# Nanobody variants against ribose-5-phosphate isomerase

The target is a bacterial ribose-5-phosphate isomerase. Its site combines a helical surface, where leucines lie among charged side chains, with a loop bearing a phenylalanine.

Target sequence: MKKIFLSSDHAGYKLKELIKLHLDKKKINYTDLGPFNSESVDYPDYAHKVAKKVKTNNNHAGILVCGSGMGMNIAANRHKNIRAAQCFNLKSTKLSRLHNNANIITLGSRLLTKKTAINCVSVFLNTKFEGGRHAKRIKKI

Starting nanobody: QLQLVESGGGLVQAGGSMRLSCAASRNVRIAVTGWHRQAPGKQRELVAKIAFDYAVYADSVKGRFTISRDNTKNTVYLQMNSLKVEDTAVYYCAARVPGLPLDYWGQGTQVTVSS

Predicted complex (target, then binder):
Amino acid sequence: MKKIFLSSDHAGYKLKELIKLHLDKKKINYTDLGPFNSESVDYPDYAHKVAKKVKTNNNHAGILVCGSGMGMNIAANRHKNIRAAQCFNLKSTKLSRLHNNANIITLGSRLLTKKTAINCVSVFLNTKFEGGRHAKRIKKI
Amino acid sequence: QLQLVESGGGLVQAGGSMRLSCAASRNVRIAVTGWHRQAPGKQRELVAKIAFDYAVYADSVKGRFTISRDNTKNTVYLQMNSLKVEDTAVYYCAARVPGLPLDYWGQGTQVTVSS
């Protein structure tokens, strides 16, 4: 994955900034599509911003953070060619890449520790899609 | 309008210590604050970055440099210990004001480490 777009809502703002800190340390480039403070916002607006950037290019990936991760997952998956995965741990994250070719990870700031969320982002970005039988199944989405 | 002023740079012998400071021109909360450096002929590189209670460091400075923040003074510090000639560079502080999408940068302060 070569271009990373990320957003949050207010509940996910702190965790998004900590994820960016990790990406900066790893020298991984990204585009933060906002918000840029913790003031209340409507999560679908930001999920749609990221989904629009990711759906146009197979080399694009998205990271979305909100309270539970669920609302942004639902909103992102309204877009054709988006495969947003709600990830709770390293295994669910790895499988979302291996088997489902997930192109957006969604994370719940109220459900995950900082450590787990950052480890999930690392696994998401470093795990390649397996292809094969999974490629045929994904086409039916 | 936010302005960042670095201070504390200068000449130091290898093995020595130095503390850089970065002060904001007004009392605003800084969401992400970092130090970068640029040696002659090289690209600017991250040295250290802090957000909330968490900090990250470039591998080349880990264990020798410590970033810290004093929110009451709106000031960010870089404590540099066990300095090496390779640490010679212009050091820039960078910060983001909440609500704005772009980082603000200081003018830089020269750090020169002599052997």
């Amino acid at each position: 994955m070569k271009k990373i777009f990320l957003s949050s809502d207010h509940a996910g703002y702190k965790l998004k900034e900590l994820i960016k800190l990790h990406l900066d340390k790893k020298k991984i480039n990204y585009t933060d599509l906002g918000p840029f403070n913790s003031e209340s916002v409507d999560y679908p607006d930001y999920a749609h911003k990221v989904a629009k950037k990711v759906k146009t290019n197979n080399n694009h990936a998205g990271i979305l953070v909100c309270g539970s991760g669920m609302g942004m997952n639902i909103a992102a998956n309204r877009h054709k060619n988006i495969r947003a995965a709600q990830c709770f741990n390293l295994k669910s994250t790895k499988l979302s890449r291996l088997h489902n070719n997930a192109n957006i990870i969604t994370l719940g700031s109220r459900l995950l520790t900082k450590k787990t969320a950052i480890n999930c982002v690392s696994v998401f970005l470093n795990t390649k899609f397996e292809g094969g039988r999974h490629a045929k199944r994904i086409k039916k989405i | 309008q936010l302005q960042l002023v670095e201070s504390g740079g200068g000449l130091v012998q290898a093995g020595g210590s130095m503390r850089l400071s970065c002060a904001a021109s007004r009392n605003v909360r800084i969401a992400v604050t970092g130090w970068h450096r640029q040696a002659p002929g090289k690209q600017r590189e991250l040295v250290a970055k802090i957000a909330f209670d968490y900090a990250v460091y470039a591998d080349s400075v880990k264990g020798r440099f410590t970033i810290s923040r004093d929110n009451t003074k709106n000031t960010v510090y870089l404590q540099m210990n066990s300095l090496k000639v390779e640490d010679t560079a212009v050091y820039y502080c960078a910060a983001r004001v909440p609500g704005l999408p772009l980082d603000y940068w200081g003018q830089g302060t020269q750090v020169t480490v002599s052997s």

Every structure, gain, loss and neutral effect here is a computational estimate, not a measurement. Numbering runs sequentially along each chain, following no antibody scheme, and all substitutions are in the binder.

## Val32Ile and Gly99Ala

Val32 in CDR1 grazes target Glu17, while Gly99 in CDR3 hydrogen-bonds with target Phe36, backbone to backbone. Do these substitutions undermine what the starting design does well?

Yes, predicted binding falls sharply. The hydrogen bond disappears, as does packing by binder Leu46 and Pro101, and Ile32 makes only glancing contacts. The loop may need glycine's flexibility, though neither substitution is tested alone.

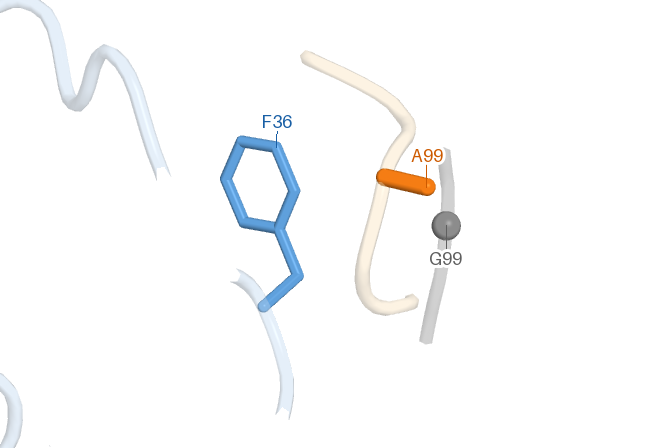
Gly99Ala by target Phe36, with the old binder overlaid on the new pose (old side chain gray, new orange, target blue). The close-ups each come from a single predicted structure, whose polar contacts are dashed; some don't hold up in repeat predictions, and the text doesn't count them.

## Ile50Tyr and Arg96Gln

Ile50 in CDR2 brushes target Leu21, and Arg96 in CDR3 lies near the like-charged target Lys20. What would you expect this pair to do to binding?

Probably weaken it, the prediction says. Tyr50 still just brushes Leu21, and Gln96 lightly touches target Tyr13, Glu17, Lys20 and Phe36. Any relief from repulsion seems to be outweighed.

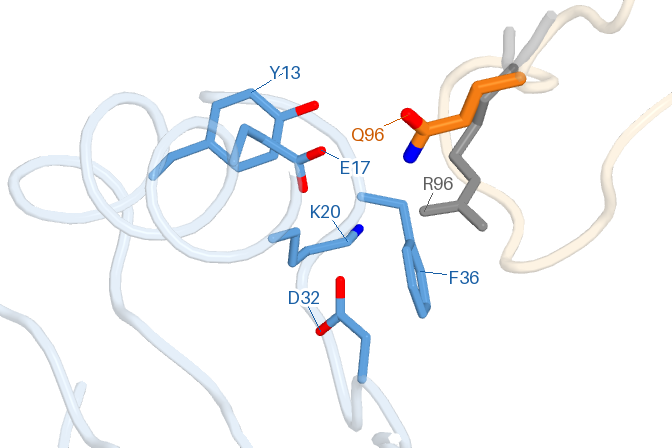
Arg96Gln among target Tyr13, Glu17, Lys20 and Phe36.

## Leu100Arg

Leu100 in CDR3 hardly reaches target Phe36. Is complex formation favored or disfavored by arginine here?

Neither: predicted binding is about the same, and the starting design remains the current lead. Arg100 makes equally slight contact, suggesting a tolerant, peripheral position.

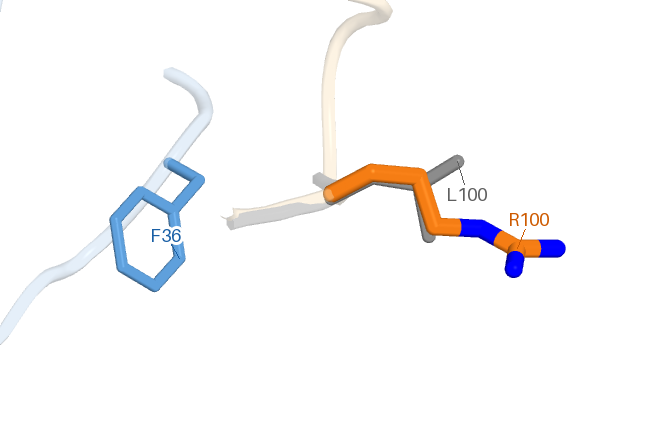
Leu100Arg beside target Phe36.

## Tyr54Ile, Val56Leu and Pro98Val

In CDR2, Tyr54 rests against target Leu18 and Lys114, and Val56 against Leu21 and Lys25. Pro98 in CDR3 skims target Phe36 and Asn37. Should you prioritize this variant?

No, predicted binding is far worse. No reliable bound arrangement emerges, so contacts cannot tell us why.

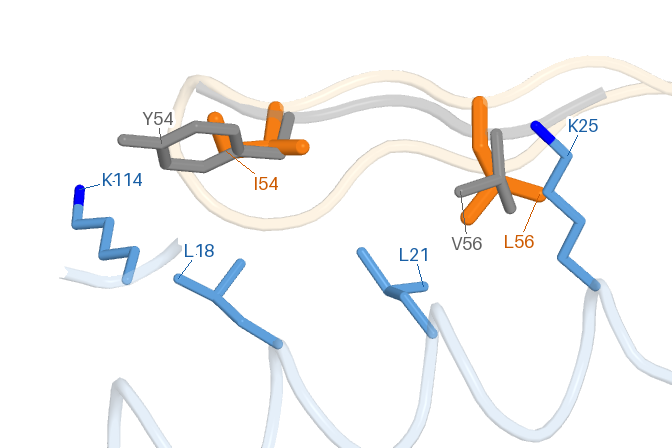
Tyr54Ile and Val56Leu with target Leu18, Leu21, Lys25 and Lys114.

## Phe52His, Tyr54Trp and Gly99Arg

Phe52 in CDR2 lies against target Tyr13, Lys14 and Glu17, alongside the packing of binder Tyr54 and the backbone bond of Gly99. Does replacing all three help, hurt or do nothing?

It hurts modelled binding badly, leaving the nanobody's placement uncertain. Disturbing three contact points at once may be too much.

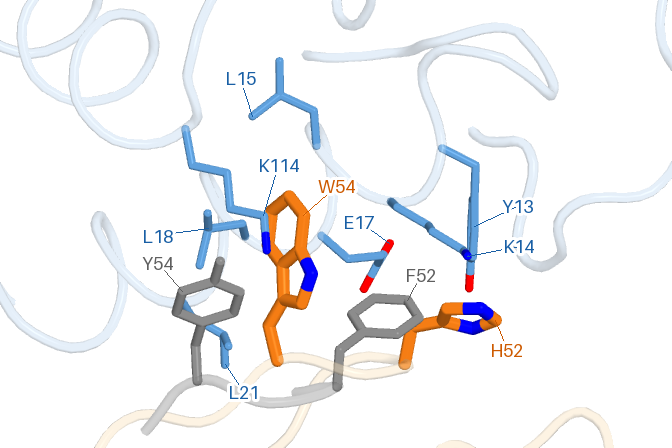
Tyr54Trp and Phe52His near target Tyr13, Lys14, Glu17, Leu18 and Lys114.

## Leu102Tyr

Leu102 in CDR3 has no lasting target contact. How would you characterize the effect of tyrosine here?

Favorable: predicted binding improves, and this variant becomes the current lead. Tyr102 has no lasting contact either, so the benefit may be indirect, perhaps through loop shape.

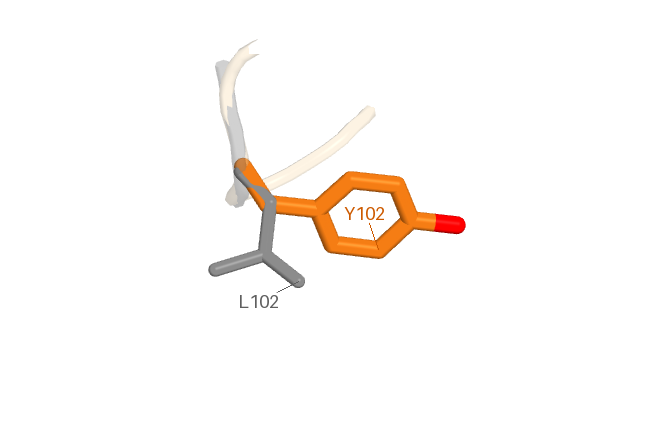
Leu102Tyr, with no target residue close enough to draw.

## Val56Leu, Leu100Ser and Asp103Tyr

Binder Val56 sits against target Leu21 and Lys25. In CDR3, Leu100 grazes target Phe36 and Asp103 makes no steady contact. Do these substitutions undermine the current lead?

Yes, computed binding weakens. Leu56, Ser100 and Tyr103 resemble their predecessors in contacts. Binder Arg96 gains hydrogen bonds to target Tyr13 and Phe36, but framework Asp59 loses its salt bridge to target Lys25, which may cost more.

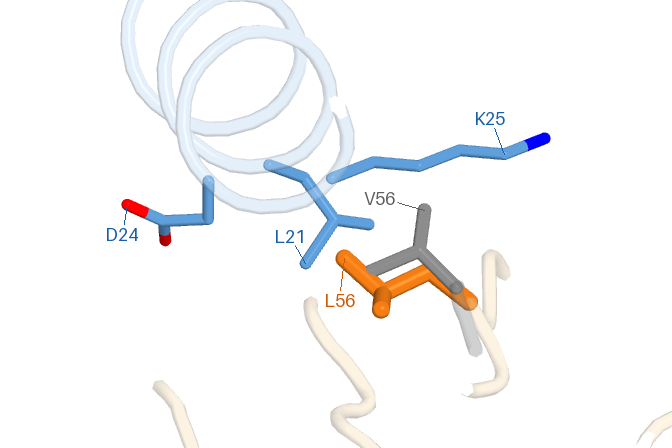
Val56Leu with target Leu21, Asp24 and Lys25.

## Arg96Ile

In the current lead, Arg96 forms a salt bridge with target Glu17 while remaining near Lys20. What would you expect from isoleucine?

Much weaker binding is predicted, with no dependable bound structure. A short hydrophobic side chain cannot replace the salt bridge, a likely cause.

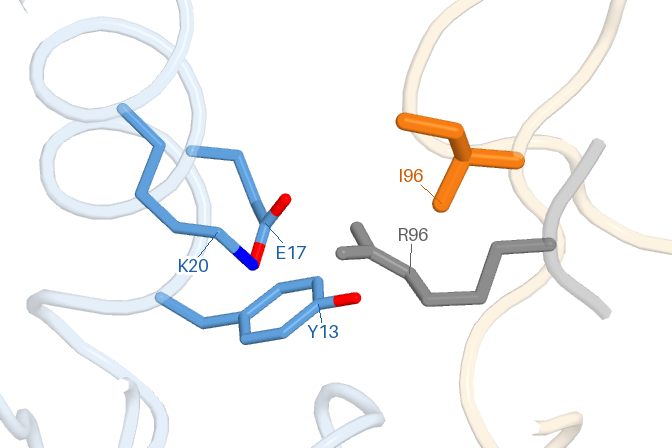
Arg96Ile near target Tyr13, Glu17 and Lys20.

## Arg96Lys

Lysine preserves the charge that binder Arg96 offers target Glu17. Is complex formation favored or disfavored?

Strongly disfavored, in the model. Lys96 loses the salt bridge yet stays near target Lys20. Charge alone appears insufficient without arginine's reach and branched hydrogen-bonding tip.

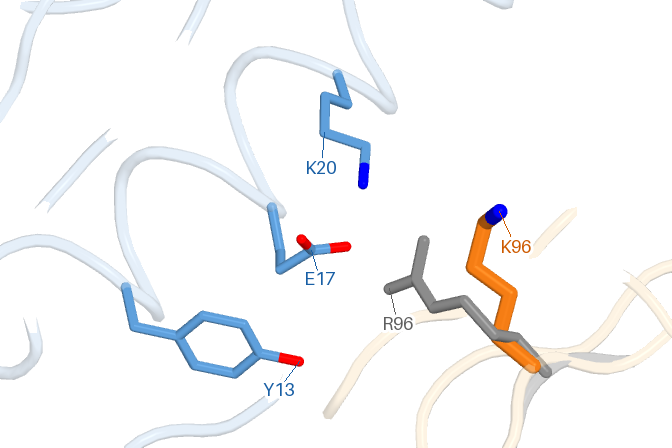
Arg96Lys near target Tyr13, Glu17 and Lys20.

## Val56Leu

Binder Val56, nestled against target Leu21 and Lys25, now changes alone. Should you prioritize making this variant?

No, predicted binding drops steeply, and no convincing docking is found. Leucine may fit less well than compact valine, although contacts do not explain why it kept its packing alongside Leu100Ser and Asp103Tyr.

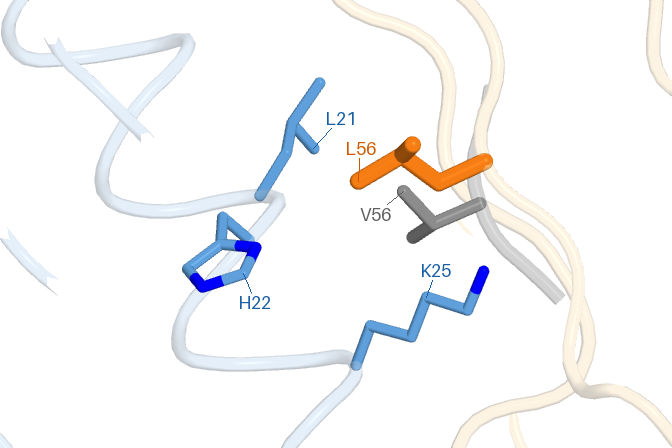
Val56Leu with target Leu21, His22 and Lys25.

## Thr33Ala, Tyr57Phe and Leu100Val

Thr33 in CDR1 has no stable target contact. In the current lead, Tyr57 in CDR2 only brushes target Lys25, as binder Leu100 does target Phe36. Is this trio helpful, harmful or neutral?

It helps predicted binding, and all three substitutions carry forward. Phe57 makes a backbone hydrogen bond to Lys25, as Tyr57 did at the start, while Ala33 and Val100 add no contacts. Better backbone positioning may contribute, but no single substitution can claim credit.

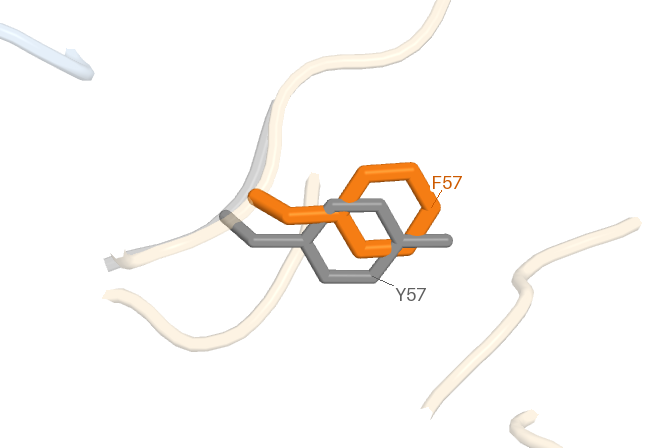
Tyr57Phe, shown without target residues.

## Tyr54Phe and Pro98Asp

Binder Tyr54 leans on target Leu18 and Lys114, and binder Pro98 skims target Phe36 and Asn37. How would you characterize this pair's effect?

Favorable: modelled binding improves, making this the current lead. Phe54 keeps the packing, Asp98 settles against Asn37, and binder Arg96 gains packing on Phe36 and a hydrogen bond to its backbone. A closer fit to the target loop may explain the pair's gain.

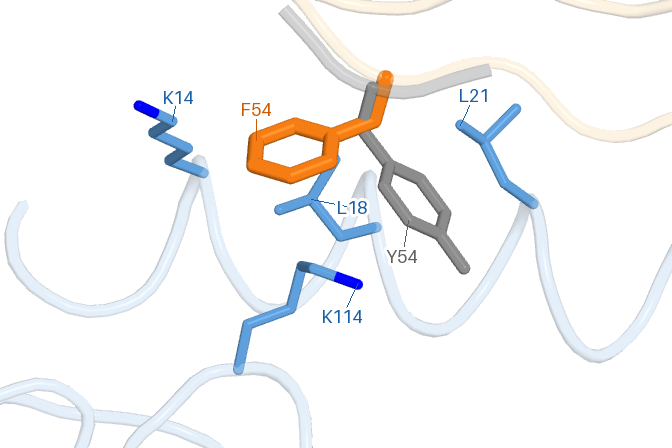
Tyr54Phe among target Lys14, Leu18, Leu21 and Lys114.

## Asp98Thr and Pro101Arg

In CDR3, Asp98 rests on target Asn37 and Pro101 on target Phe36. Do these substitutions undermine the current lead?

No, the variant keeps pace in predicted binding, though it is not carried forward. Both packing contacts survive, and Arg101 adds a hydrogen bond to the backbone of target Asp32 without evident net benefit.

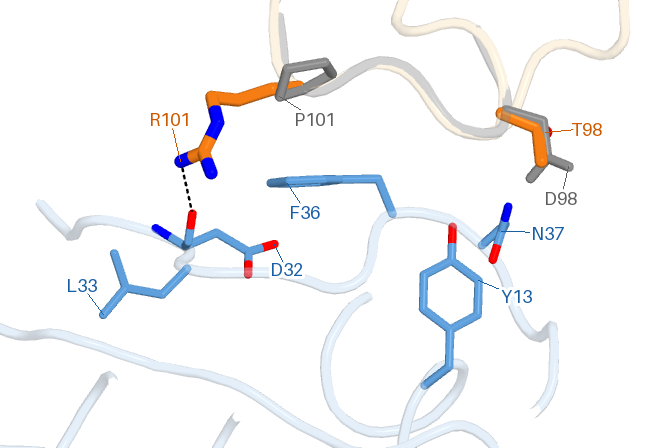
Asp98Thr and Pro101Arg near target Asp32, Phe36 and Asn37.

## Ala31Asp and Lys49Gly

Ala31 in CDR1 grazes target Tyr13. Lys49 in CDR2 lies across target Leu21 and Asp24, forming a salt bridge with the latter. What would you expect here?

Weaker binding is predicted. Asp31 has no steady contact, Gly49 scarcely reaches Leu21, and binder Arg96 loses its hold on target Tyr13 and Phe36. New packing by binder Val32 and Leu46 apparently cannot offset these losses and the missing salt bridge.

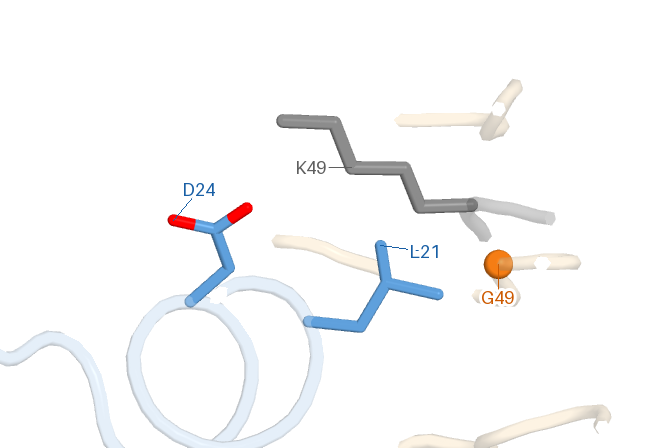
Lys49Gly beside target Leu21 and Asp24.

## Ala31Val, Phe54Asp and Pro101Ile

In the binder, Ala31 brushes target Tyr13, Phe54 meets target Leu18 and Lys114, and Pro101 meets target Phe36. Do these substitutions favor complex formation?

They disfavor it, by prediction. The new residues keep those contacts and Asp54 adds a salt bridge to Lys114, but binder Arg96 stops packing against Phe36. Placing a charge beside Leu18 may cost more than the bridge returns.

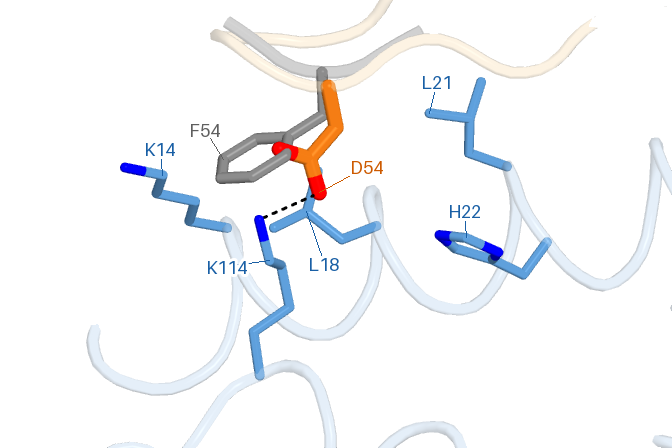
Phe54Asp among target Lys14, Leu18, Leu21 and Lys114.

## What this target wants

The best design in the series carries Thr33Ala, Tyr54Phe, Tyr57Phe, Pro98Asp, Leu100Val and Leu102Tyr. Its predicted binding is far better than the start's, and its interface is confidently modelled.

Final sequence: QLQLVESGGGLVQAGGSMRLSCAASRNVRIAVAGWHRQAPGKQRELVAKIAFDFAVFADSVKGRFTISRDNTKNTVYLQMNSLKVEDTAVYYCAARVDGVPYDYWGQGTQVTVSS

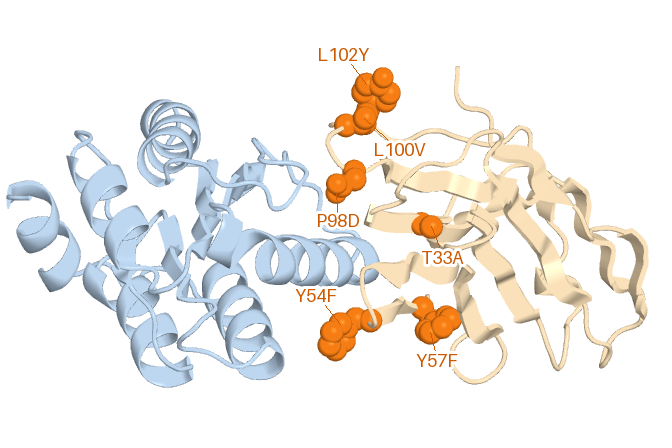
The final complex, with the target pale blue, the binder pale orange and side chains differing from the start as orange spheres.

Along the target's helices, the predictions favor hydrophobic packing from binder Ala51, Phe52, Phe54 and Val56, flanked by salt bridges from binder Lys49 to target Asp24 and binder Asp59 to target Lys25. Binder Leu46 and the backbone of Phe57 add support.

In CDR3, they favor arginine at 96, linking target Tyr13, Glu17 and Phe36, with binder Asp98, Gly99 and Pro101 fitting the target loop. Tyrosine at 102 helps without steady contact, and position 100 appears tolerant.

They argue most directly against replacing binder Arg96, even with lysine, or enlarging Val56 to leucine. Combined substitutions also caution against losing Lys49, Gly99 or the aromatic ring at 54.